The target is large ribosomal subunit protein mL67 (mhr1) from Schizosaccharomyces pombe. Its binding site spans helices and neighbouring loops, mixing charged side chains with aromatic and aliphatic patches.

Target sequence: MLEKNKYLYIFRHIQTNQVLLSQGNVLKKTALFQLPYPLQKPVAPNGMRPAKLRKDHWVPLLKVEFPNESMFQSVFMQLLNYRKYRSVQPLTSDLLKLPIPVRRRKIMRQEVPNTIADLADILNKEKFPENSVRLQLSDKSDSEYADWPPSVQIDSEEIKLSRGFREKTTVDEAR

The binder is an antibody Fv, numbered sequentially along each chain.

Starting design: VH: QVTLKESGPTLVKPTQTLTLTCTFSGFSLSTYGVGVAWIRQPPGKALEWLAHIDWDDDKRYYPALKNRLTITKDTSKNQVVLTMTNMDPVDTATYYCARIRYYDASGYFDYWGQGTLVTVSS VL: EIVLTQSPDFQSVTPKEKVTITCRASQSIGSYIHWYQQKPDQYPKLLIKYASQSFSGVPSRFSGSGSGTDFTLTINSLEAEDAATYYCQQYDSLPLTFGQGTKVEIK

The predicted pose of the binder on its target:
Amino acid sequence: MLEKNKYLYIFRHIQTNQVLLSQGNVLKKTALFQLPYPLQKPVAPNGMRPAKLRKDHWVPLLKVEFPNESMFQSVFMQLLNYRKYRSVQPLTSDLLKLPIPVRRRKIMRQEVPNTIADLADILNKEKFPENSVRLQLSDKSDSEYADWPPSVQIDSEEIKLSRGFREKTTVDEAR
Amino acid sequence: QVTLKESGPTLVKPTQTLTLTCTFSGFSLSTYGVGVAWIRQPPGKALEWLAHIDWDDDKRYYPALKNRLTITKDTSKNQVVLTMTNMDPVDTATYYCARIRYYDASGYFDYWGQGTLVTVSS
Amino acid sequence: EIVLTQSPDFQSVTPKEKVTITCRASQSIGSYIHWYQQKPDQYPKLLIKYASQSFSGVPSRFSGSGSGTDFTLTINSLEAEDAATYYCQQYDSLPLTFGQGTKVEIK
Repeated sequence: MLEKNKYLYIFRHIQTNQVLLSQGNVLKKTALFQLPYPLQKPVAPNGMRPAKLRKDHWVPLLKVEFPNESMFQSVFMQLLNYRKYRSVQPLTSDLLKLPIPVRRRKIMRQEVPNTIADLADILNKEKFPENSVRLQLSDKSDSEYADWPPSVQIDSEEIKLSRGFREKTTVDEAR
Repeated sequence: QVTLKESGPTLVKPTQTLTLTCTFSGFSLSTYGVGVAWIRQPPGKALEWLAHIDWDDDKRYYPALKNRLTITKDTSKNQVVLTMTNMDPVDTATYYCARIRYYDASGYFDYWGQGTLVTVSS
Repeated sequence: EIVLTQSPDFQSVTPKEKVTITCRASQSIGSYIHWYQQKPDQYPKLLIKYASQSFSGVPSRFSGSGSGTDFTLTINSLEAEDAATYYCQQYDSLPLTFGQGTKVEIK
């Protein structure tokens, strides 16, 4: 494909609330490398080894349309850096006091709000023109996780789930 | 446009119960990842966290004062109330309410009220 | 309970000079420390979150660094309006605690 991508797609795991960032509306198996790598065997408390992609376990969380590919690439790389920064931080002492299964669930449930807050922080620091960034959510209440700059236009329509791993495309919606 | 404002008595006698109300606007306590905290500052001294209540009604108190403190919220009125029993002159301080914002399992106070001085004396 | 010890308690600094304030935690707290500015007779205002992340609207002359037990707030070139008391605060574990404060004034 010769067209330059200007769309960010974020997926959420239906059970764990873990998050994957994608340049396309279909997740590739290589996206699983974004998940924490286990420190020891068996699986570490907050980590999961990369596994086969279960397409029916990942649903759309949000989609962002940027003015151009350069802005998309900048924001995408910054989001990855925010996640990396968090992954190298030691856990809080209060988290470490929890039993491992409880701790793991609590850490994973923070991924959705943390990612949305990261996106908003990046967009608040960028100097994009007013209403130049279109945000569409699967659940509009998720926009409440953060304060959005004037550059962001939140779409009134929610993303419709079409099937498992794939978002509904313009062709699919025409049906 | 997040604002918070403290209200309540400015003079309390020893042994009485203090009730302070935080009225806020520009956010709701139904919003994930926020809460409202009470923090006090005795004249010329450091800040001391007392309690906070989160969007999911989770309540936390400074352990040494837990038996004297009660924090509640009224989401429909955008209010948080702190009750502190058995007031003593050492409790004389400016009392602030502040919004706590959570990120990555930790929290910080991004918006504060102007504070209200509470004096405890006979 | 985590004790935060700030140094120095007081600093008188020539305008345009660099100000360095340290905060030492009694145990490792990762990067879970936040910095506040309180000007005379005002409520505190957030400057730095998570050791090094500037809060929205904070001038670029303010920066933070450190991890573990030793943290630093730096004002690269002191301005007159920066005269204030500065506090660090941790939320690695409850109870939430603040440092005792560092007062900075213009020489």

All structures and binding outcomes here are computed, not measured. At the start, heavy-chain CDR-H3 reaches target Arg86, Gln110, Asn114, Asp118 and Asp147, while CDR-H1 lies against target Pro113, Glu144 and Tyr145. Light-chain residues follow the target from Gln89 to Asp94. Each design is built on and compared with the reference, the best design so far.

Against the reference, the heavy-chain Y102F/A105T variant is predicted to lose on affinity. In CDR-H3, Ala105 rests on target Leu95 and hydrogen-bonds through its backbone to Gln110, whereas Tyr102 has no stable contact. The variant cannot be placed reliably, so the cause is unclear.

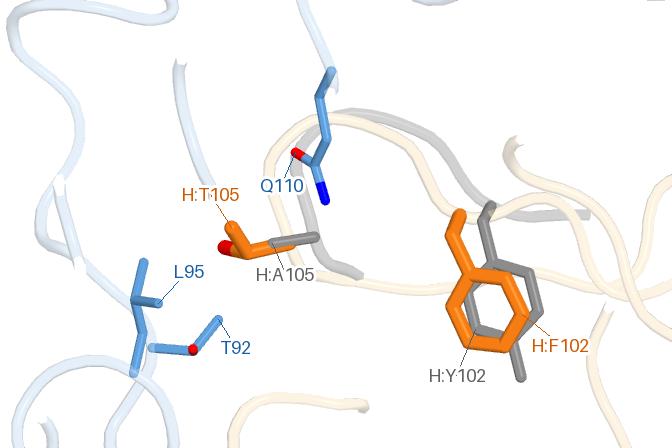
Heavy-chain Y102F/A105T, with old side chains gray, new ones orange, and target Thr92, Leu95 and Gln110 blue. These views use one predicted model apiece and draw its polar contacts as dashes; the text counts only contacts that most of the models share.

Following heavy-chain A105H, the antibody is predicted to bind far more strongly. Histidine gives up the backbone hydrogen bond but lies against target Lys106 and Gln110 as well as Leu95, and light-chain Ser31 gains a hydrogen bond to target Tyr85. The polar ring plausibly covers this mixed surface better than a methyl group. This design becomes the reference.

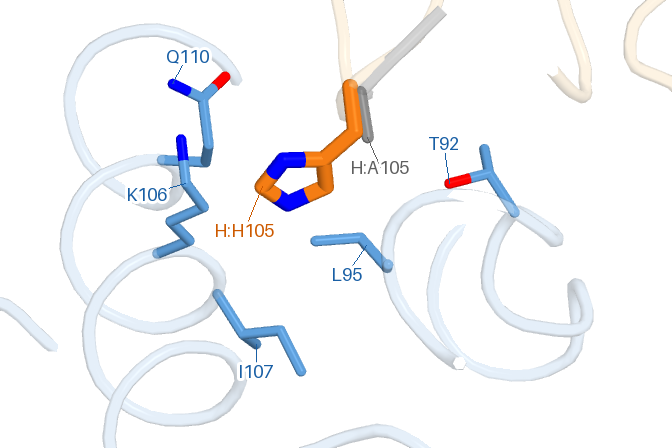
Heavy-chain A105H with target Leu95, Lys106 and Gln110.

The replacement set heavy-chain D104E/H105S roughly matches the reference in predicted affinity. The longer Glu104 adds a salt bridge to target Arg86 and a side-chain hydrogen bond to Asn114. Ser105 exchanges histidine's packing for hydrogen bonding to target Gln110. Gains and losses may cancel, and neither replacement is kept.

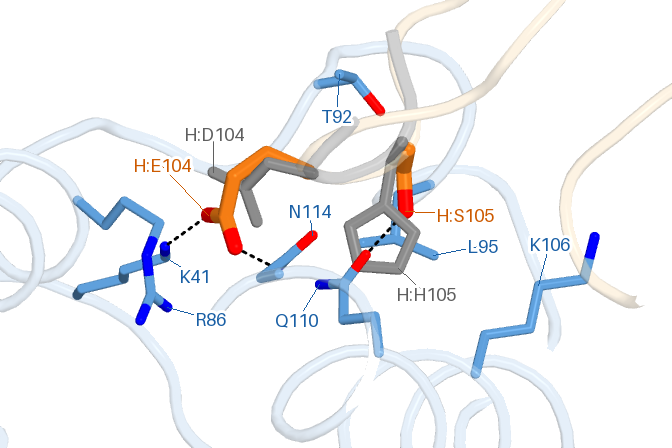
Heavy-chain D104E/H105S with target Arg86, Gln110 and Asn114.

With heavy-chain T31K and light-chain D92N, predicted binding weakens sharply. In CDR-L3, Asp92 hydrogen-bonds to target Ser93 and Asp94, but asparagine only grazes Thr92 and Ser93. In CDR-H1, position 31 leaves target Glu144 for a salt bridge with Asp139, and the antibody shifts. Either replacement could be responsible, and both are dropped.

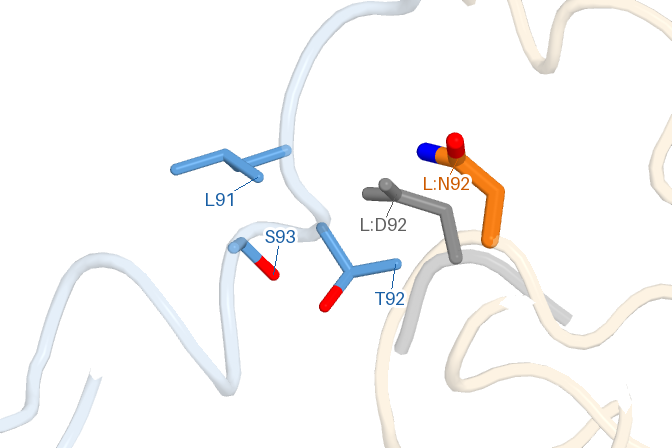
Light-chain D92N with target Leu91, Thr92 and Ser93.

Against the reference, the heavy-chain Y102T/Y108W variant probably loses on computed affinity. Neither CDR-H3 tyrosine has a lasting target contact; afterwards, Thr102 just brushes target Gln110 and Trp108 remains unengaged. The contacts offer no explanation, and the reference stands.

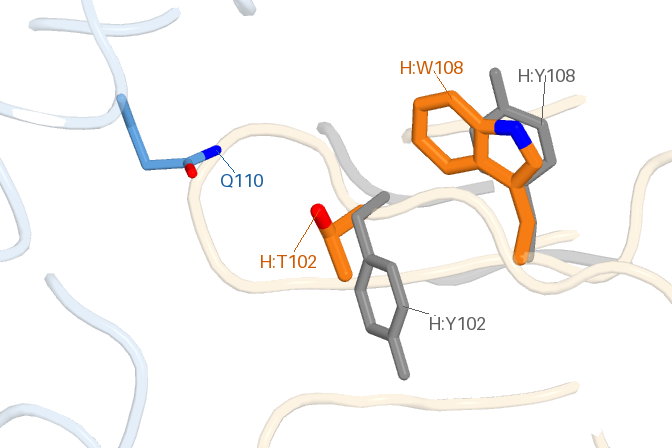
Heavy-chain Y102T/Y108W with target Gln110.

Following heavy-chain Y102W/H105S, the antibody is expected to bind about as strongly as before. Trp102, like tyrosine, finds no regular partner. Ser105 again trades packing for hydrogen bonds to target Gln110, apparently an even exchange. Neither is carried forward.

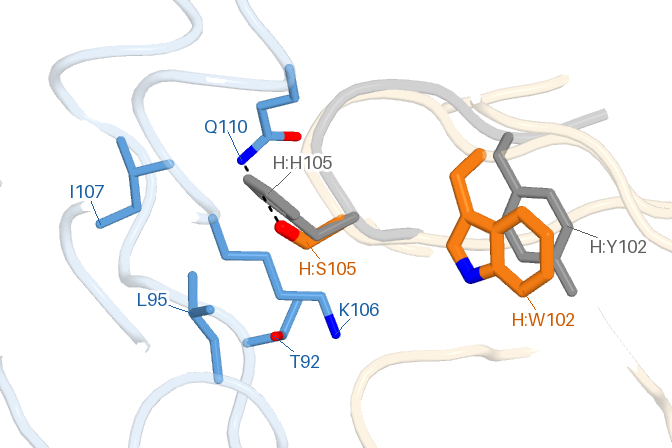
Heavy-chain Y102W/H105S with target Leu95, Lys106 and Gln110.

The pairing of heavy-chain H105S and light-chain F55Y outperforms the reference in predicted binding. Ser105 hydrogen-bonds to target Gln110, while position 55 in CDR-L2 has no persistent contact with either ring. Nearby, light-chain Tyr50 and Ser56 gain hydrogen bonds to target Tyr85 and Asn124, respectively. Since earlier Ser105 designs only tie, Tyr55 may help by settling its loop, though it is not tested alone. Both replacements enter the reference.

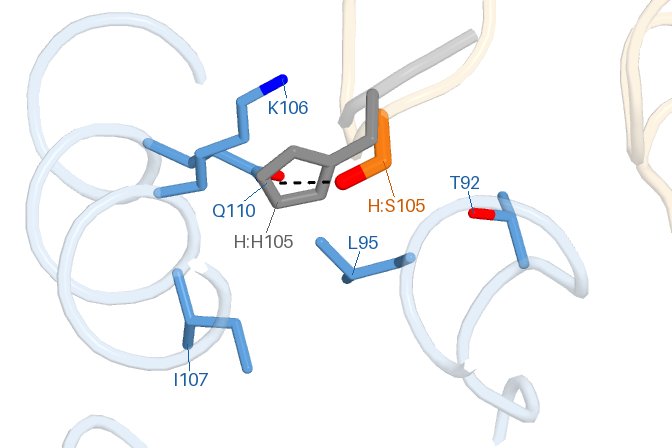
Heavy-chain H105S with target Leu95, Lys106 and Gln110.

With heavy-chain T31K and light-chain Y55F, modelled binding weakens greatly. Where Thr31 rests on target Glu144, lysine pairs with Asp139 and Asp142, and Phe55 only skims target Asp147. The antibody moves, and heavy-chain Arg99 and Arg101 lose their salt bridges to Asp147. In this background, lysine may draw the binder toward a competing acidic patch. The reference is unchanged.

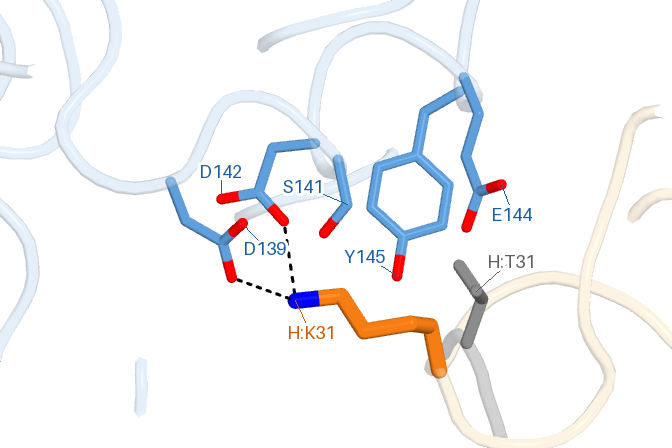
Heavy-chain T31K, with the old binder laid onto the new pose, beside target Asp139, Asp142 and Glu144.

Against the reference, the variant with heavy-chain Y103W and light-chain Y55F loses heavily on predicted affinity. Tyr103 in CDR-H3 hydrogen-bonds to target Arg86 and Asp118 and nestles against Asn114 and Ala117. Tryptophan keeps the Asp118 bond but lies on Tyr85 and Arg86, while Phe55 scarcely reaches target Lys125. The site seems to suit a phenol better than the bulkier indole. Neither replacement is retained.

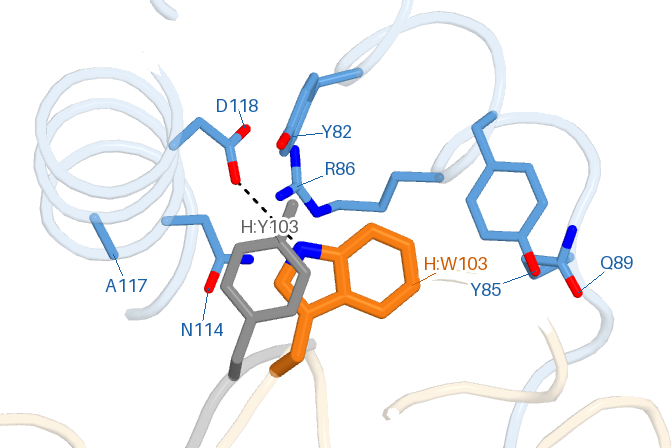
Heavy-chain Y103W with target Tyr85, Arg86, Asn114, Ala117 and Asp118.

Following heavy-chain S106G and light-chain Y55F, the antibody is predicted to bind much more weakly. Neither position holds the target beforehand, and afterwards there is only a glancing touch between Gly106 and target Thr92. Yet the pose changes, breaking links from heavy-chain Arg101 to target Asp147 and from light-chain residues to target Tyr85 and Gln89. Glycine may make CDR-H3 too flexible. The reference stays.

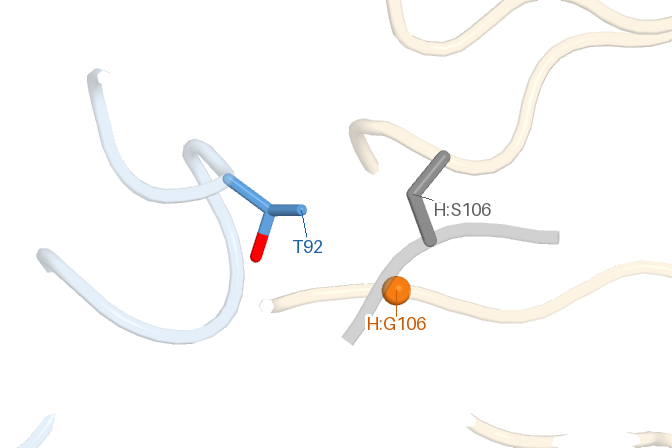
Heavy-chain S106G with target Thr92.

The set of heavy-chain T31Y and light-chain Y32T/Q53Y/D92S falls far below the reference in predicted binding. Beforehand, light-chain Tyr32 and Asp92 grip the target between Pro90 and Asp94, light-chain Gln53 makes only marginal contact, and heavy-chain Thr31 meets target Glu144. No dependable pose emerges for the variant, so a lost light-chain grip is only a plausible cause. The set is discarded.

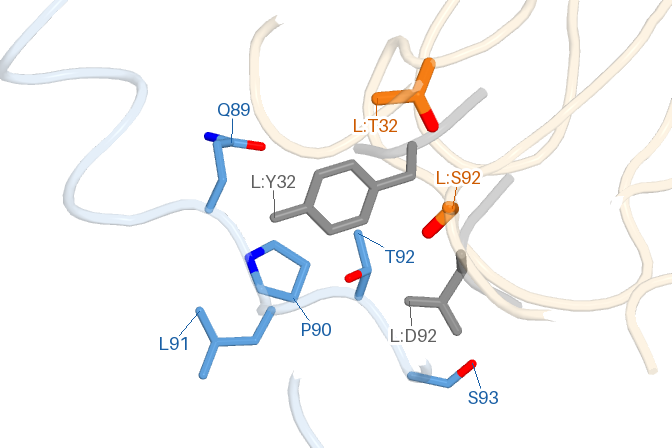
Light-chain Y32T/D92S with target Pro90, Thr92 and Ser93.

With heavy-chain H52L and light-chain Y55F, computed binding weakens slightly, leaving the reference in place. These CDR-H2 and CDR-L2 positions lack stable contacts before and after, but light-chain Ser56 loses its hydrogen bond to the backbone of target Asn124. The mild cost suggests that Y55F alone does not explain the earlier large losses.

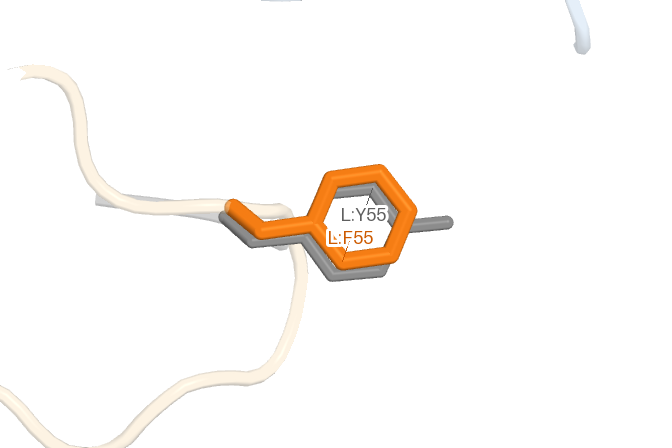
Light-chain Y55F, with no target residue close enough to draw.

Against the reference, the variant with heavy-chain T31K/Y32W and light-chain S31Y/Q53R/Y55F wins narrowly on predicted affinity. Heavy-chain Lys31 now stays on target Glu144 and hydrogen-bonds to Ser141, while Trp32 adds target Gln110 to its packing. In CDR-L1, Tyr31 lies against target Tyr85 and Gln89, replacing serine's hydrogen bonds. In CDR-L2, Arg53 turns glutamine's marginal contact into packing on target Tyr82 and a salt bridge with Asp118. Phe55 remains unengaged, and the hydrogen bonds from light-chain Tyr50 and Ser56 disappear. The gains seem to just outweigh the losses, with no single replacement earning the credit. This becomes the reference.

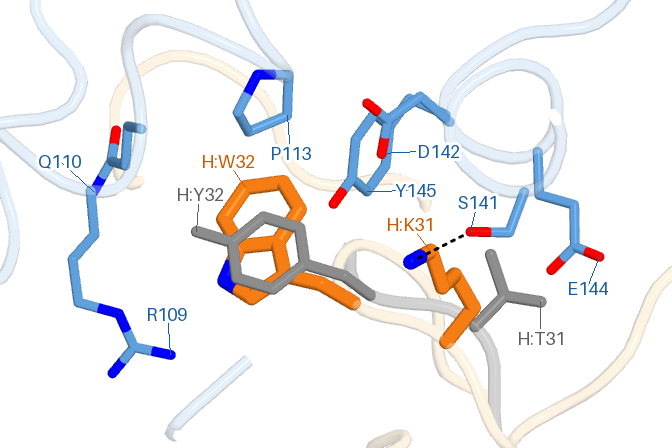
Heavy-chain T31K/Y32W with target Gln110, Pro113, Ser141, Glu144 and Tyr145.

Following heavy-chain W32Y/D54Y/S106E, the antibody is expected to bind more weakly. Tyr32 gains hydrogen bonds to the backbone of target Arg109 and Gln110, Glu106 forms a new salt bridge with target Lys106, and position 54 in CDR-H2 stays out of steady contact. However, heavy-chain Arg99 and Arg101 release target Asp147. The new charge pair may pull CDR-H3 away from more valuable partners. The design is set aside.

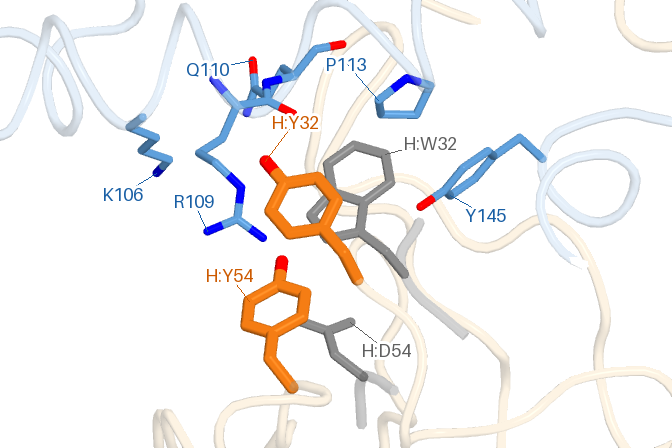
Heavy-chain W32Y/D54Y with target Lys106, Arg109, Gln110 and Pro113.

The replacement set heavy-chain W32Y/D54Y/Y102L slightly outperforms the reference in modelled affinity and takes its place. Tyr32 keeps target Pro113 and Tyr145 but gives up Gln110, and positions 54 and 102 have no firm contact before or after. The contacts do not explain the gain, though the comparison points to S106E as the likely liability in the previous design.

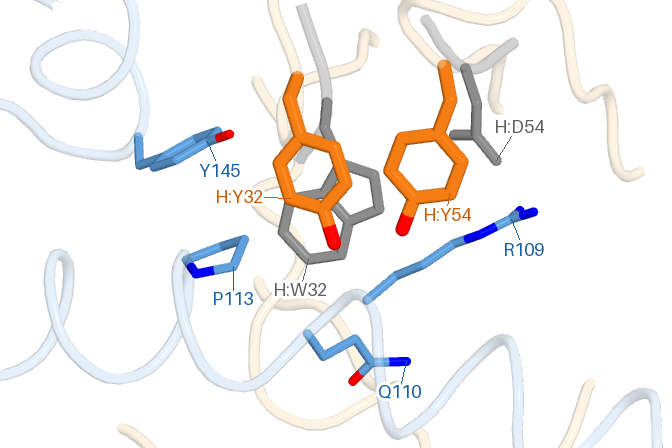
Heavy-chain W32Y/D54Y with target Gln110, Pro113 and Tyr145.

With heavy-chain I100L/L102Y and light-chain F55I, predicted binding holds about steady. None of the old side chains engages the target consistently. Leu100 remains apart, Tyr102 leans on target Gln110, and Ile55 grazes target Lys125. Heavy-chain Asp104 gains a salt bridge to target Lys41, while heavy-chain Arg101 loses its hydrogen bond to target Tyr145. These changes may offset each other, and the reference is retained.

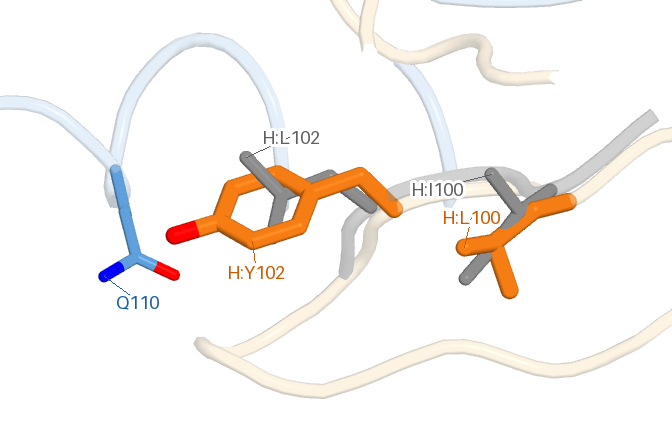
Heavy-chain I100L/L102Y with target Gln110.

The best design overall carries heavy-chain T31K/D54Y/Y102L/A105S and light-chain S31Y/Q53R. It is predicted to bind far more strongly than the starting antibody, through a confidently modelled interface.

Final design: VH: QVTLKESGPTLVKPTQTLTLTCTFSGFSLSKYGVGVAWIRQPPGKALEWLAHIYWDDDKRYYPALKNRLTITKDTSKNQVVLTMTNMDPVDTATYYCARIRLYDSSGYFDYWGQGTLVTVSS VL: EIVLTQSPDFQSVTPKEKVTITCRASQSIGYYIHWYQQKPDQYPKLLIKYASRSFSGVPSRFSGSGSGTDFTLTINSLEAEDAATYYCQQYDSLPLTFGQGTKVEIK

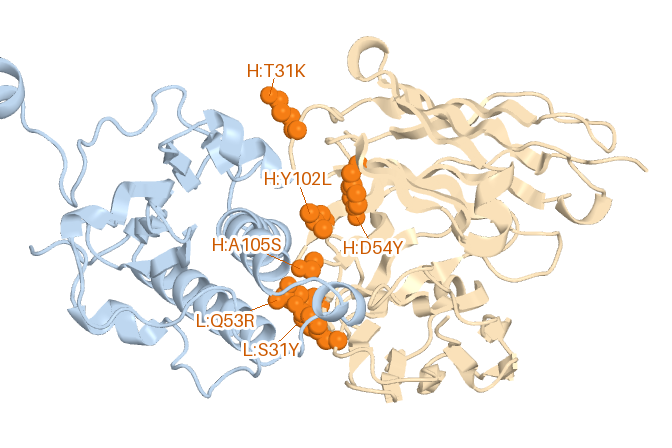
The whole final complex, with the target pale blue, the binder pale orange and side chains that differ from the start as orange spheres.

The predictions favor an interface centred on heavy-chain CDR-H3: tyrosine at 103 for target Arg86 and Asp118, an acidic residue at 104 beside Arg86, and arginines at 99 and 101 for Asp147. Heavy-chain position 105 suits serine or histidine against target Gln110, and position 32 suits an aromatic ring on target Pro113 and Tyr145.

On the light-chain side, they favor keeping Tyr32 and Asp92 along target Pro90 to Asp94. Light-chain Tyr31 against target Tyr85 and Arg53 against target Asp118 also fit, though their support comes from a combined set.

The predictions argue against tryptophan at heavy-chain 103 and glycine or glutamate at 106, each tested only alongside other replacements. Heavy-chain Lys31 depends on context, appearing tolerable when it stays near target Glu144. Above all, they disfavor new salt bridges that come with a shifted pose or the loss of established contacts at target Ser93 or Asp147.